Designing a minibinder against a HEPN domain-containing protein

A tyrosine on a loop, just past the end of a helix, marks this otherwise largely helical site on a HEPN domain-containing protein from Aestuariivivens. Every structure and outcome described here was computed, and none rests on a binding measurement.

The target sequence: MKNQSTQLFEKAFKNLTEANKELYRPEEDIIAYSICKNSQMAIMNFLKGYLSKRGVNPDAYKTIDQLFDKCKTLNKNFEKIDLSNLNCTNHEMDSRYCHEVSKINTCFATANNLYAFLKDEKELTS

The starting 65-residue binder: SRQEFFEEAFDLQREFARALREKGASEEEIEEIANELHFLLLEADEEEREEYLRAVKRLAEEARR

Backbone model:
Amino acid sequence: MKNQSTQLFEKAFKNLTEANKELYRPEEDIIAYSICKNSQMAIMNFLKGYLSKRGVNPDAYKTIDQLFDKCKTLNKNFEKIDLSNLNCTNHEMDSRYCHEVSKINTCFATANNLYAFLKDEKELTS
Amino acid sequence: SRQEFFEEAFDLQREFARALREKGASEEEIEEIANELHFLLLEADEEEREEYLRAVKRLAEEARR
């Protein structure tokens, strides 16, 4: 039986993999929508996984901003991560406004950057 | 920065996929390559990131010829 933090990190990695797969698809509209959605889900699951690993109940927080603020109180190095460039936040999970290529790359790069940060901090293992 | 590295890498990755498809690669072949490149990208340390960008840029340029 896997613990909660491990399950959340695995979900986040699956979200990254799905977003990466979409980058290679031929239809730009589908790629845009799916990439931003999966990137935001990955970010949420990475932050929840970190909180769970640190003994904090992630269900107490509802938004990426709330999760991120809590993470920063536990580890100051999170201040090096910039989440302000998630260009689909105003459109929730149902938006199609994320069709701009540069915004798609920024959203996905942010999710991968968070992965790399957690890996470098040795936090991805339980 | 690491953020800028990922942004550039994904631009090149998309160009490479487009070129492969134009040369007749199947969607299965493209997905396999995408998965392999993503794994290398995530495992790269700081020094390997520049090498990764050069390699993917060359692959994309060669595929367009």

The binder's first helix lay along the target from Asn105 to Asp120 and reached the loop carrying that tyrosine, Tyr24. Its second helix faced target Phe13, Leu16, Asn20 and Tyr115. Each design mutated the best binder so far, called the reference, and was compared with it.

Design 1. Phe16→Tyr/His38→Trp was predicted to bind better and became the reference. On the second helix, His38 had rested against target Leu16 and Asn20 and hydrogen-bonded to Asn112. Tryptophan kept all this, having a ring NH of its own, and spread onto target Phe13, Thr17 and Phe108. Binder position 16 made no lasting contact either way, so the larger ring at 38 was the likelier cause, though it was not tested alone.

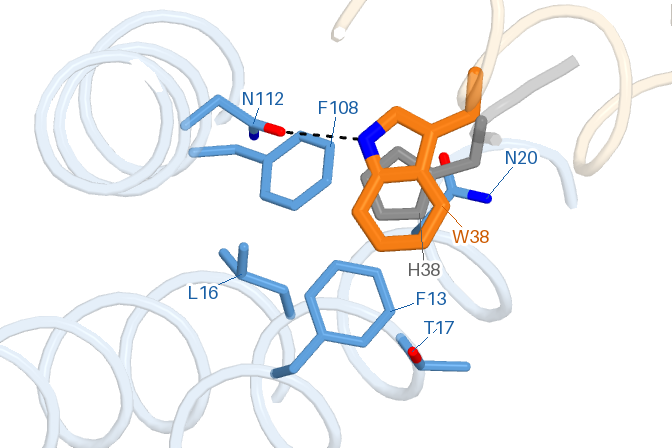
His38→Trp beside target Phe13, Leu16, Phe108 and Asn112, with the old side chain gray, the new one orange and the target blue. Here and below, any dashes link polar atoms that lie close in one sampled model; a bond that most other predictions lack is treated as absent in the text.

Design 2. Gln3→Met was expected to give a stronger binder and was carried forward. Near the start of the first helix, glutamine had hydrogen-bonded to target Thr110 and the Thr106 backbone. Methionine gave up those bonds but still lay against Ala109 and Thr110, and also reached Asn113. A flexible, nonpolar chain may suit this patch because it costs less to remove from water.

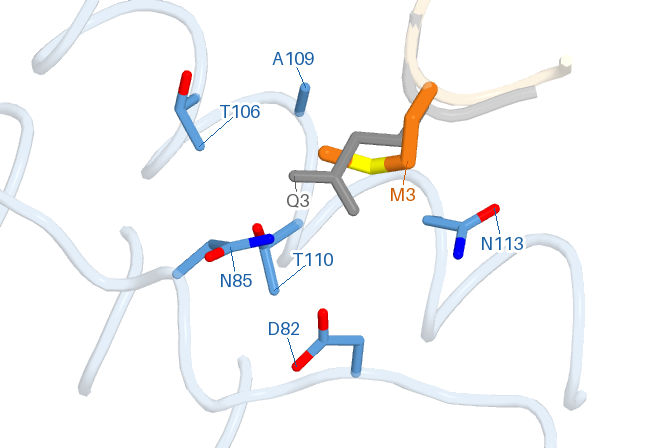
Gln3→Met with target Thr106, Ala109, Thr110 and Asn113.

Design 3. Asp11→Asn/Glu27→Lys was predicted to be harmless, with no gain, so the reference stayed. The new amide hydrogen-bonded to target Asn105 as the aspartate had, suggesting that the bond did not need a charge. Lysine at binder position 27 lost the glutamate's contact with target Pro26, at no evident cost.

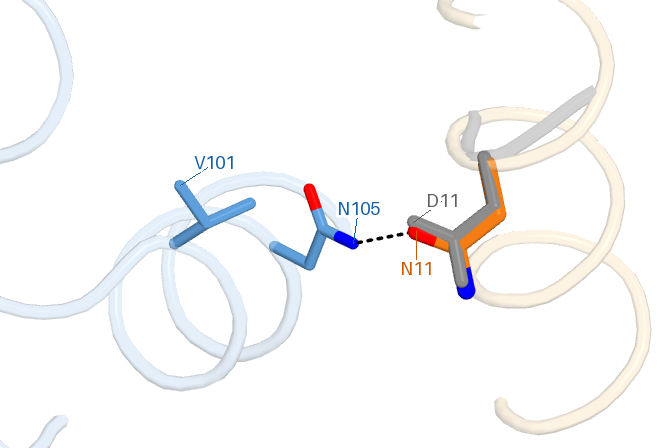
Asp11→Asn with target Val101 and Asn105.

Design 4. Phe10→Pro/Arg18→Lys was predicted to bind worse and was dropped. Binder Phe10 had nestled among target Leu23, Asn105, Phe108 and Ala109. Proline picked up Tyr24 but no longer reached Phe108 or Ala109, and it also tends to disrupt helices. Binder Arg18 had only grazed target Glu27, which made the proline the likelier culprit.

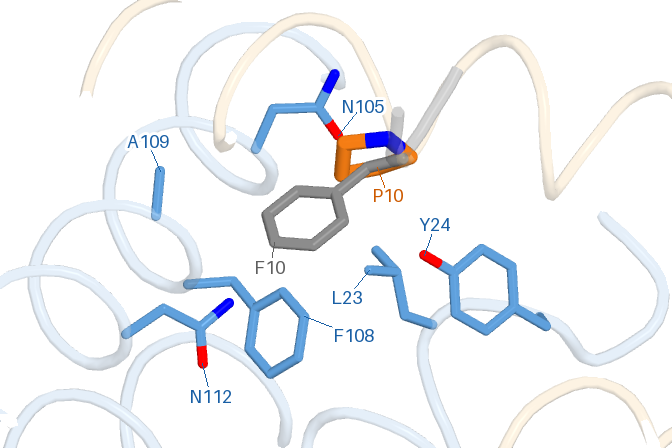
Phe10→Pro with target Leu23, Tyr24, Phe108 and Ala109.

Design 5. Phe6→Trp/Gln13→Asn/Arg18→Met/Glu27→Arg was far less likely to bind, by the model, and was discarded. Trp6 kept the phenylalanine's contacts and added a hydrogen bond to target Asn113, while binder Asn13 added one to Tyr24. Binder positions 18 and 27 left the interface. Binder Arg2 lost its hold on target Asn113 and Ala116, perhaps crowded by the tryptophan, but no single mutation could be blamed.

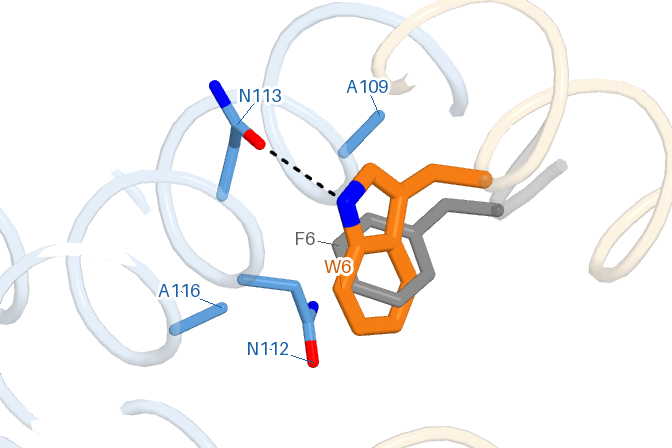
Phe6→Trp with target Ala109, Asn112, Asn113 and Ala116.

Design 6. Arg2→His/Phe10→His/Gln13→Leu/Trp38→Phe was predicted to be very damaging and was not kept. His2 lost the arginine's salt bridge to target Asp120. His10 traded packing against target Asn105 and Ala109 for hydrogen bonds to Tyr24 and Asn112. Phe38, smaller and lacking a ring NH, lost target Phe13 and the bond to Asn112. Leu13 still touched Tyr24, and any of the other changes could have contributed.

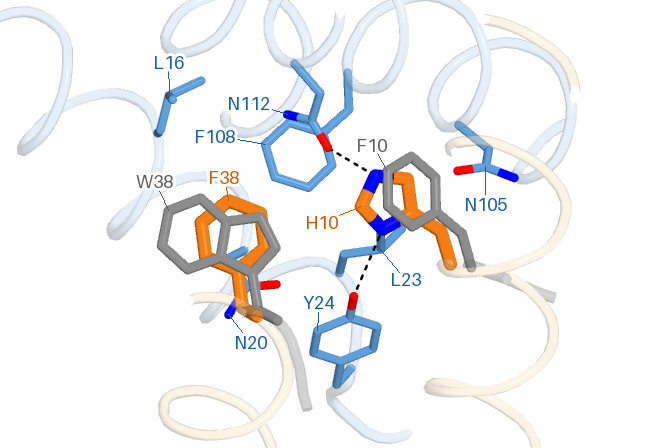
Trp38→Phe and Phe10→His with target Leu16, Leu23, Phe108 and Asn112.

Design 7. Phe10→Ile was expected to make a weaker binder, and the phenylalanine stayed. Isoleucine touched the same target residues, Leu23, Asn105, Phe108 and Ala109, so the identity of its neighbours did not explain the loss. A flat aromatic ring probably filled the space more snugly than a branched chain.

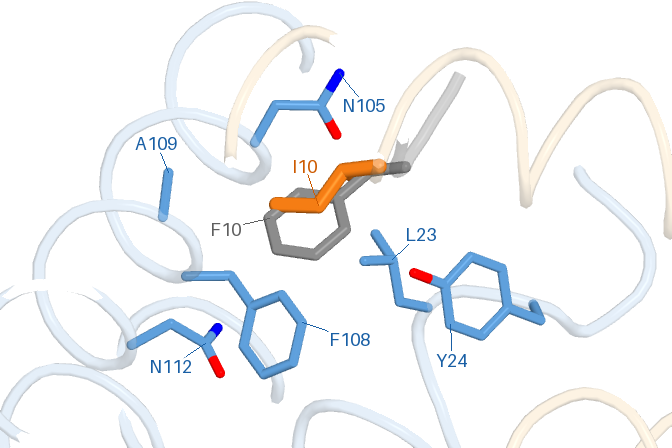
Phe10→Ile with target Leu23, Asn105, Phe108 and Ala109.

Design 8. Met3→Gln/Phe6→Tyr/Glu7→Val/Gln13→Ile was predicted to be tolerated but did not replace the reference. Tyr6 and Ile13 preserved their predecessors' contacts. Val7 stayed against target Asn105 without the hydrogen bond to Thr106, and Gln3 touched only Ala109. Since methionine alone had been favored at position 3, another mutation may have offset its removal.

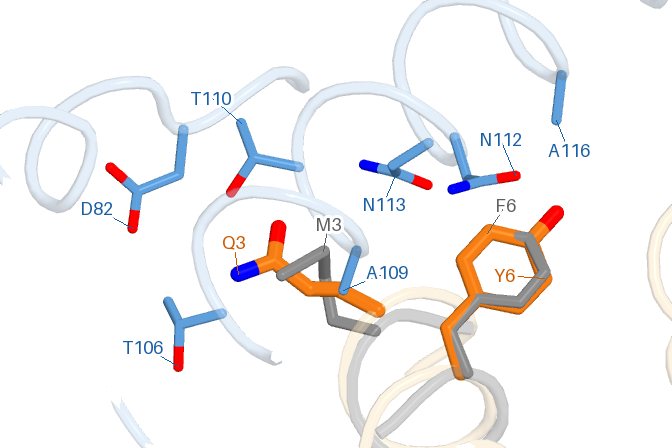
Met3→Gln and Phe6→Tyr with target Ala109, Thr110, Asn112 and Asn113.

Design 9. Ala34→Asn left predicted binding about the same and was not adopted here. Both side chains sat on the second helix against target Tyr24. There was apparently room for the amide, but it found no hydrogen-bonding partner on the target.

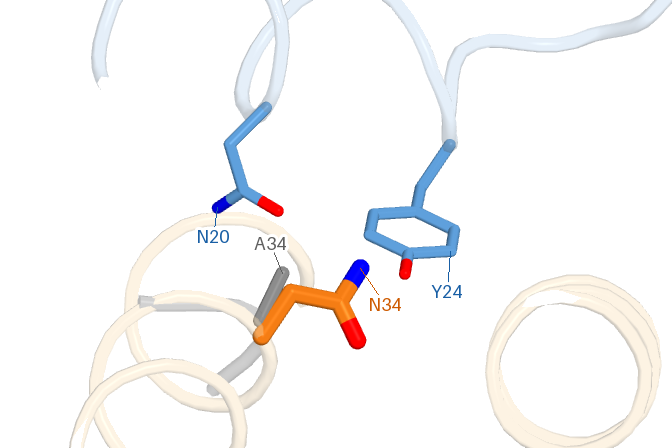
Ala34→Asn with target Asn20 and Tyr24.

Design 10. Arg14→Ile/Leu42→Ser was predicted to bind far worse and was set aside. Isoleucine lay against target Leu23 and Tyr24 but could not replace the arginine's hydrogen bond to the Leu23 backbone. On the second helix, Ser42 gave up the leucine's packing against target Phe13, Asn112 and Tyr115, gaining only a backbone-mediated hydrogen bond with Lys119. Both losses plausibly mattered.

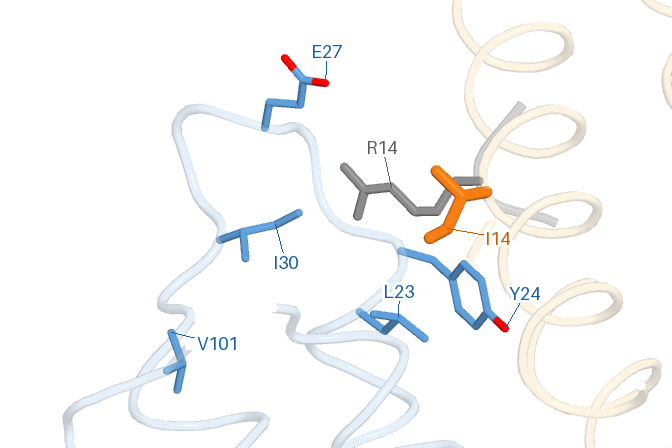
Arg14→Ile with target Leu23 and Tyr24.

Design 11. Arg2→His/Phe10→Tyr/Arg14→Val/Glu31→Gln was expected to be a much weaker binder and was rejected. His2 kept a hydrogen bond to target Asn113 but lost Asp120, and Val14 lost the bond to the Leu23 backbone. Tyr10 left target Asn105 and Ala109 and hydrogen-bonded to Asn112, while Gln31 bonded to the backbone of target Lys21. The new hydrogen bonds evidently did not make up for what was lost.

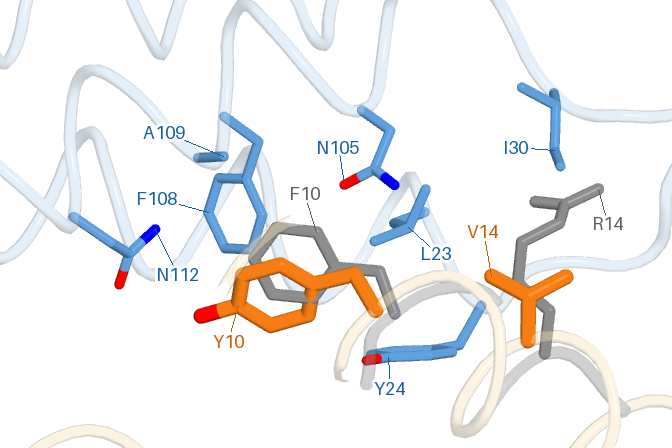
Phe10→Tyr and Arg14→Val with target Leu23, Asn105, Phe108 and Asn112.

Design 12. Ala17→Leu made no appreciable difference to predicted binding, so alanine remained. The leucine turned a glancing contact between the first helix and target Tyr24 into firmer packing. With other binder side chains already against that ring, extra cover may have had little to add.

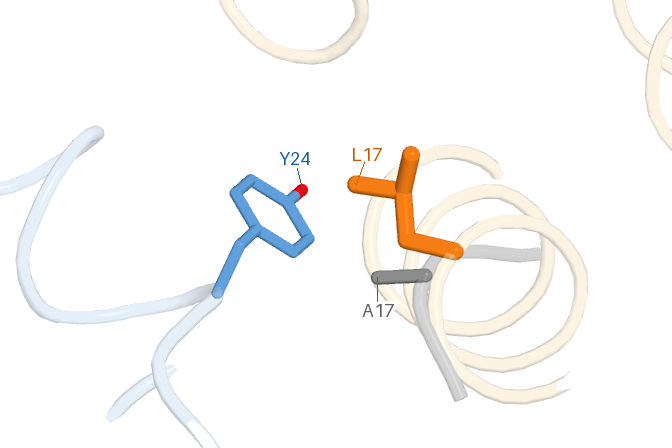
Ala17→Leu with target Tyr24.

Design 13. Arg14→Tyr was predicted to be harmful and went no further. Tyrosine still leaned on target Tyr24 but, like isoleucine and valine before it, made no hydrogen bond to the Leu23 backbone. As a lone mutation, it gave the clearest sign that this position benefits from arginine's long reach and hydrogen-bond donors.

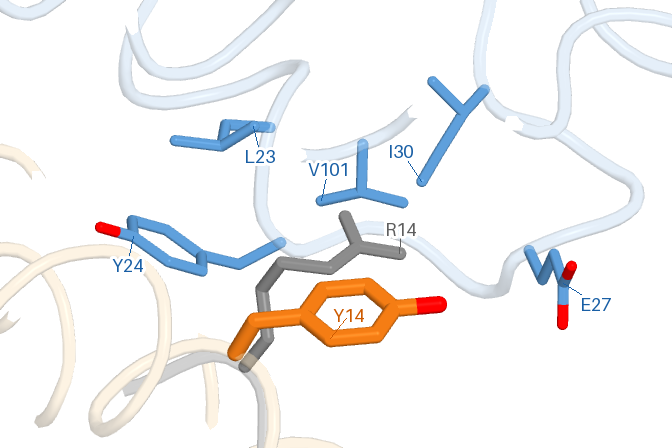
Arg14→Tyr with target Leu23, Tyr24 and Glu27.

Design 14. Asp11→Glu/Glu43→Phe was less likely to bind, by the model, and was dropped. Glu11 still hydrogen-bonded to target Asn105, but binder Glu7 and Phe10 no longer packed against that residue. On the second helix, Phe43 replaced a salt bridge to target Lys119 with nonpolar contact. Either the longer acid or the lost charge pair could have been responsible.

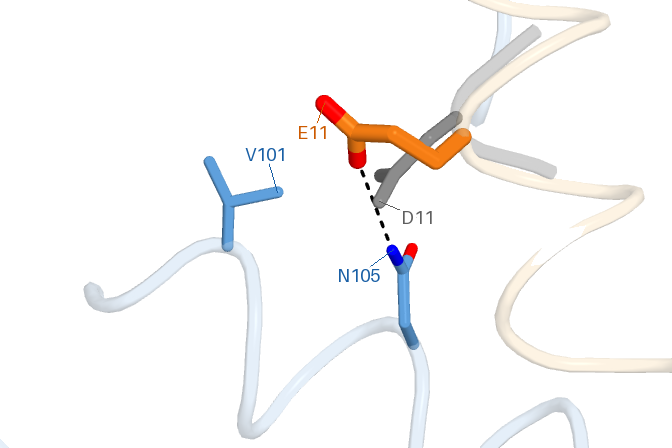
Asp11→Glu with target Val101 and Asn105.

Design 15. Gln13→Arg/Ile30→Leu/Ala34→Asn/Leu41→Met was predicted to be advantageous and became the reference. Binder Arg13 left target Tyr24 to lie against Leu23 and hydrogen-bond to Asn20. Leu30 settled on Tyr24, which isoleucine had only brushed, and Asn34 now also bonded to the Asn20 backbone. Met41 scarcely reached target Asn112. Asn34 alone had made no difference, so the gain presumably required at least one of the other mutations.

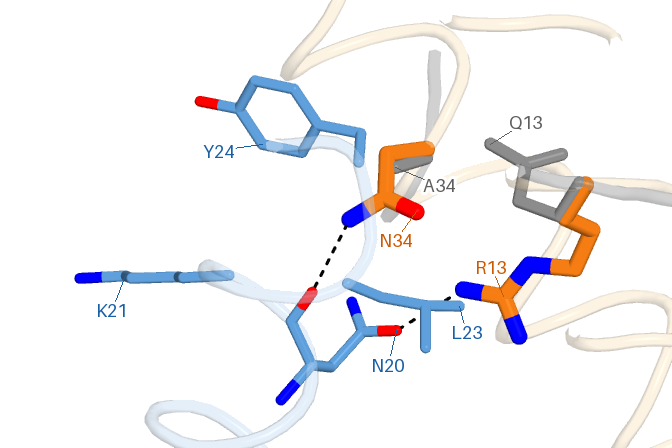
Ala34→Asn and Gln13→Arg with target Asn20, Leu23 and Tyr24.

Design 16. Arg2→Lys/Arg21→Lys was predicted to bind much worse and was discarded. Binder Arg2 had engaged target Asn113, Ala116 and Asp120, while Arg21 had held Pro26 and the Tyr24 backbone. Neither lysine kept a stable contact, and the binder shifted on the target. Charge was conserved, so the arginine's longer reach and broad guanidinium group probably mattered at one or both positions.

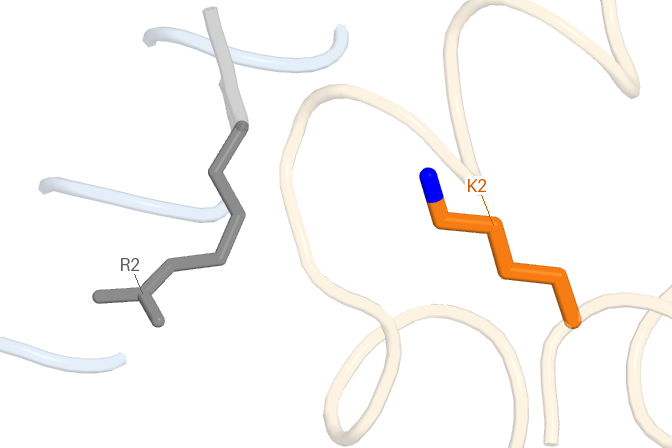
Arg2→Lys, with the old binder laid onto the new pose and no target residue near enough to be drawn.

Design 17. Phe6→Met/Glu7→Ser/Arg21→Ala/Asn34→Val was predicted to be severely damaging and was not kept. Met6 lost target Ala109, Ser7 lost the hydrogen bond to Thr106, and Val34 lost the one to the Asn20 backbone. Ala21 let go of the target loop entirely. Design 8 had managed without the Thr106 bond, which pointed toward the other losses without separating them.

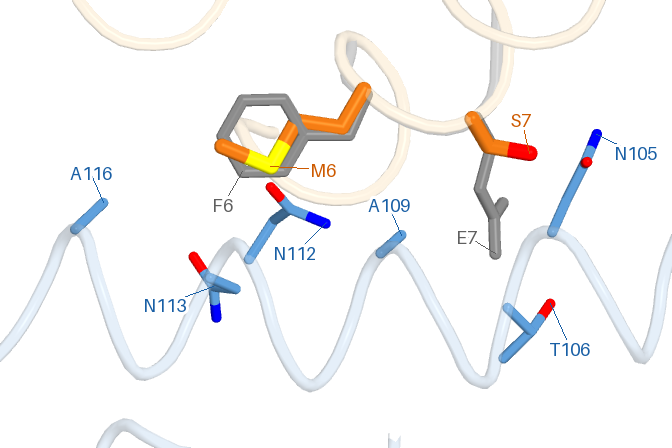
Phe6→Met and Glu7→Ser with target Asn105, Thr106, Ala109 and Asn113.

Design 18. Glu7→Trp/Glu43→Asp was expected to yield a weaker binder, so the reference stood. Tryptophan covered target Ser102, Asn105 and Thr106 in place of the glutamate's hydrogen bond. Asp43 formed a salt bridge with target Lys119, which Glu43 had only skimmed in this reference. These added contacts did not explain the loss, though a bulky ring may sit poorly on so polar a patch.

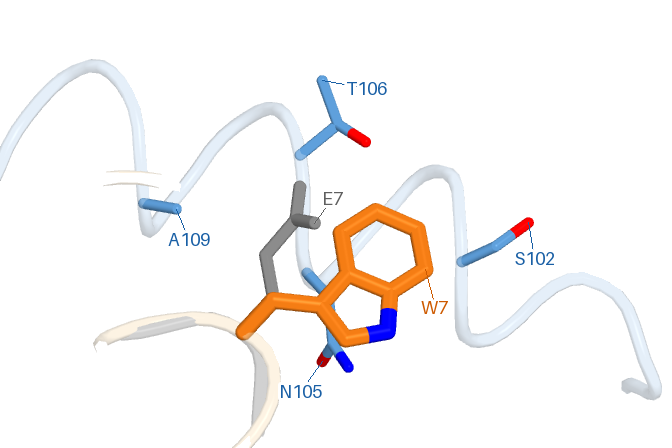
Glu7→Trp with target Ser102, Asn105 and Thr106.

Design 15 was the best overall. It carried Gln3→Met/Gln13→Arg/Phe16→Tyr/Ile30→Leu/Ala34→Asn/His38→Trp/Leu41→Met and was predicted to bind far better than the start, with a confidently modelled interface.

Its sequence: SRMEFFEEAFDLRREYARALREKGASEEELEEINNELWFLMLEADEEEREEYLRAVKRLAEEARR

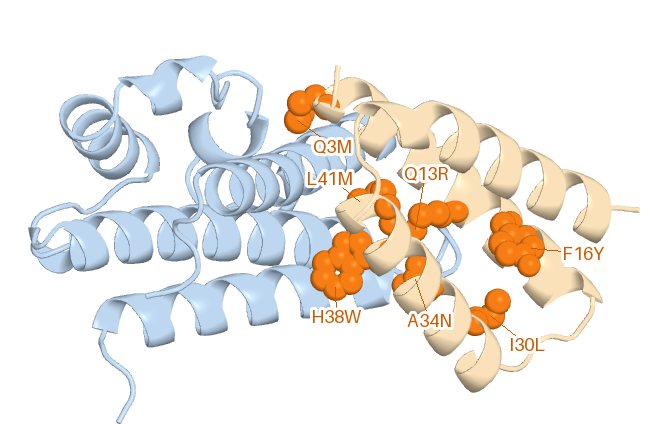
The final complex, with the target pale blue, the binder pale orange and the side chains that differ from the start as orange spheres.

For this target, the predictions favor a nonpolar centre with polar anchors around it. At the centre, they favor binder Phe10 against target Leu23, Phe108 and Ala109, Trp38 across Phe13, Leu16 and Asn20, and Leu42 beside Tyr115. Methionine at binder position 3 and a phenylalanine-sized ring at 6 suit the surface around target Ala109 and Asn113.

The preferred anchors are arginines: binder Arg2 for target Asp120, Arg14 for the Leu23 backbone and Arg21 for the Tyr24 backbone. Binder Arg13, Leu30 and Asn34 are favored as a group around target Asn20 and Tyr24, and a short hydrogen-bonding side chain at 11 suits Asn105. Single mutations support Met3, Phe10 and Arg14, while the other preferences are inferred from combinations.

The predictions argue against replacing Phe10, even with another hydrophobic residue, shrinking positions 38 or 42, or exchanging the anchoring arginines, even for lysine. They also give little reason to add bulk at binder positions 7 or 17, since more contact did not by itself improve predicted binding.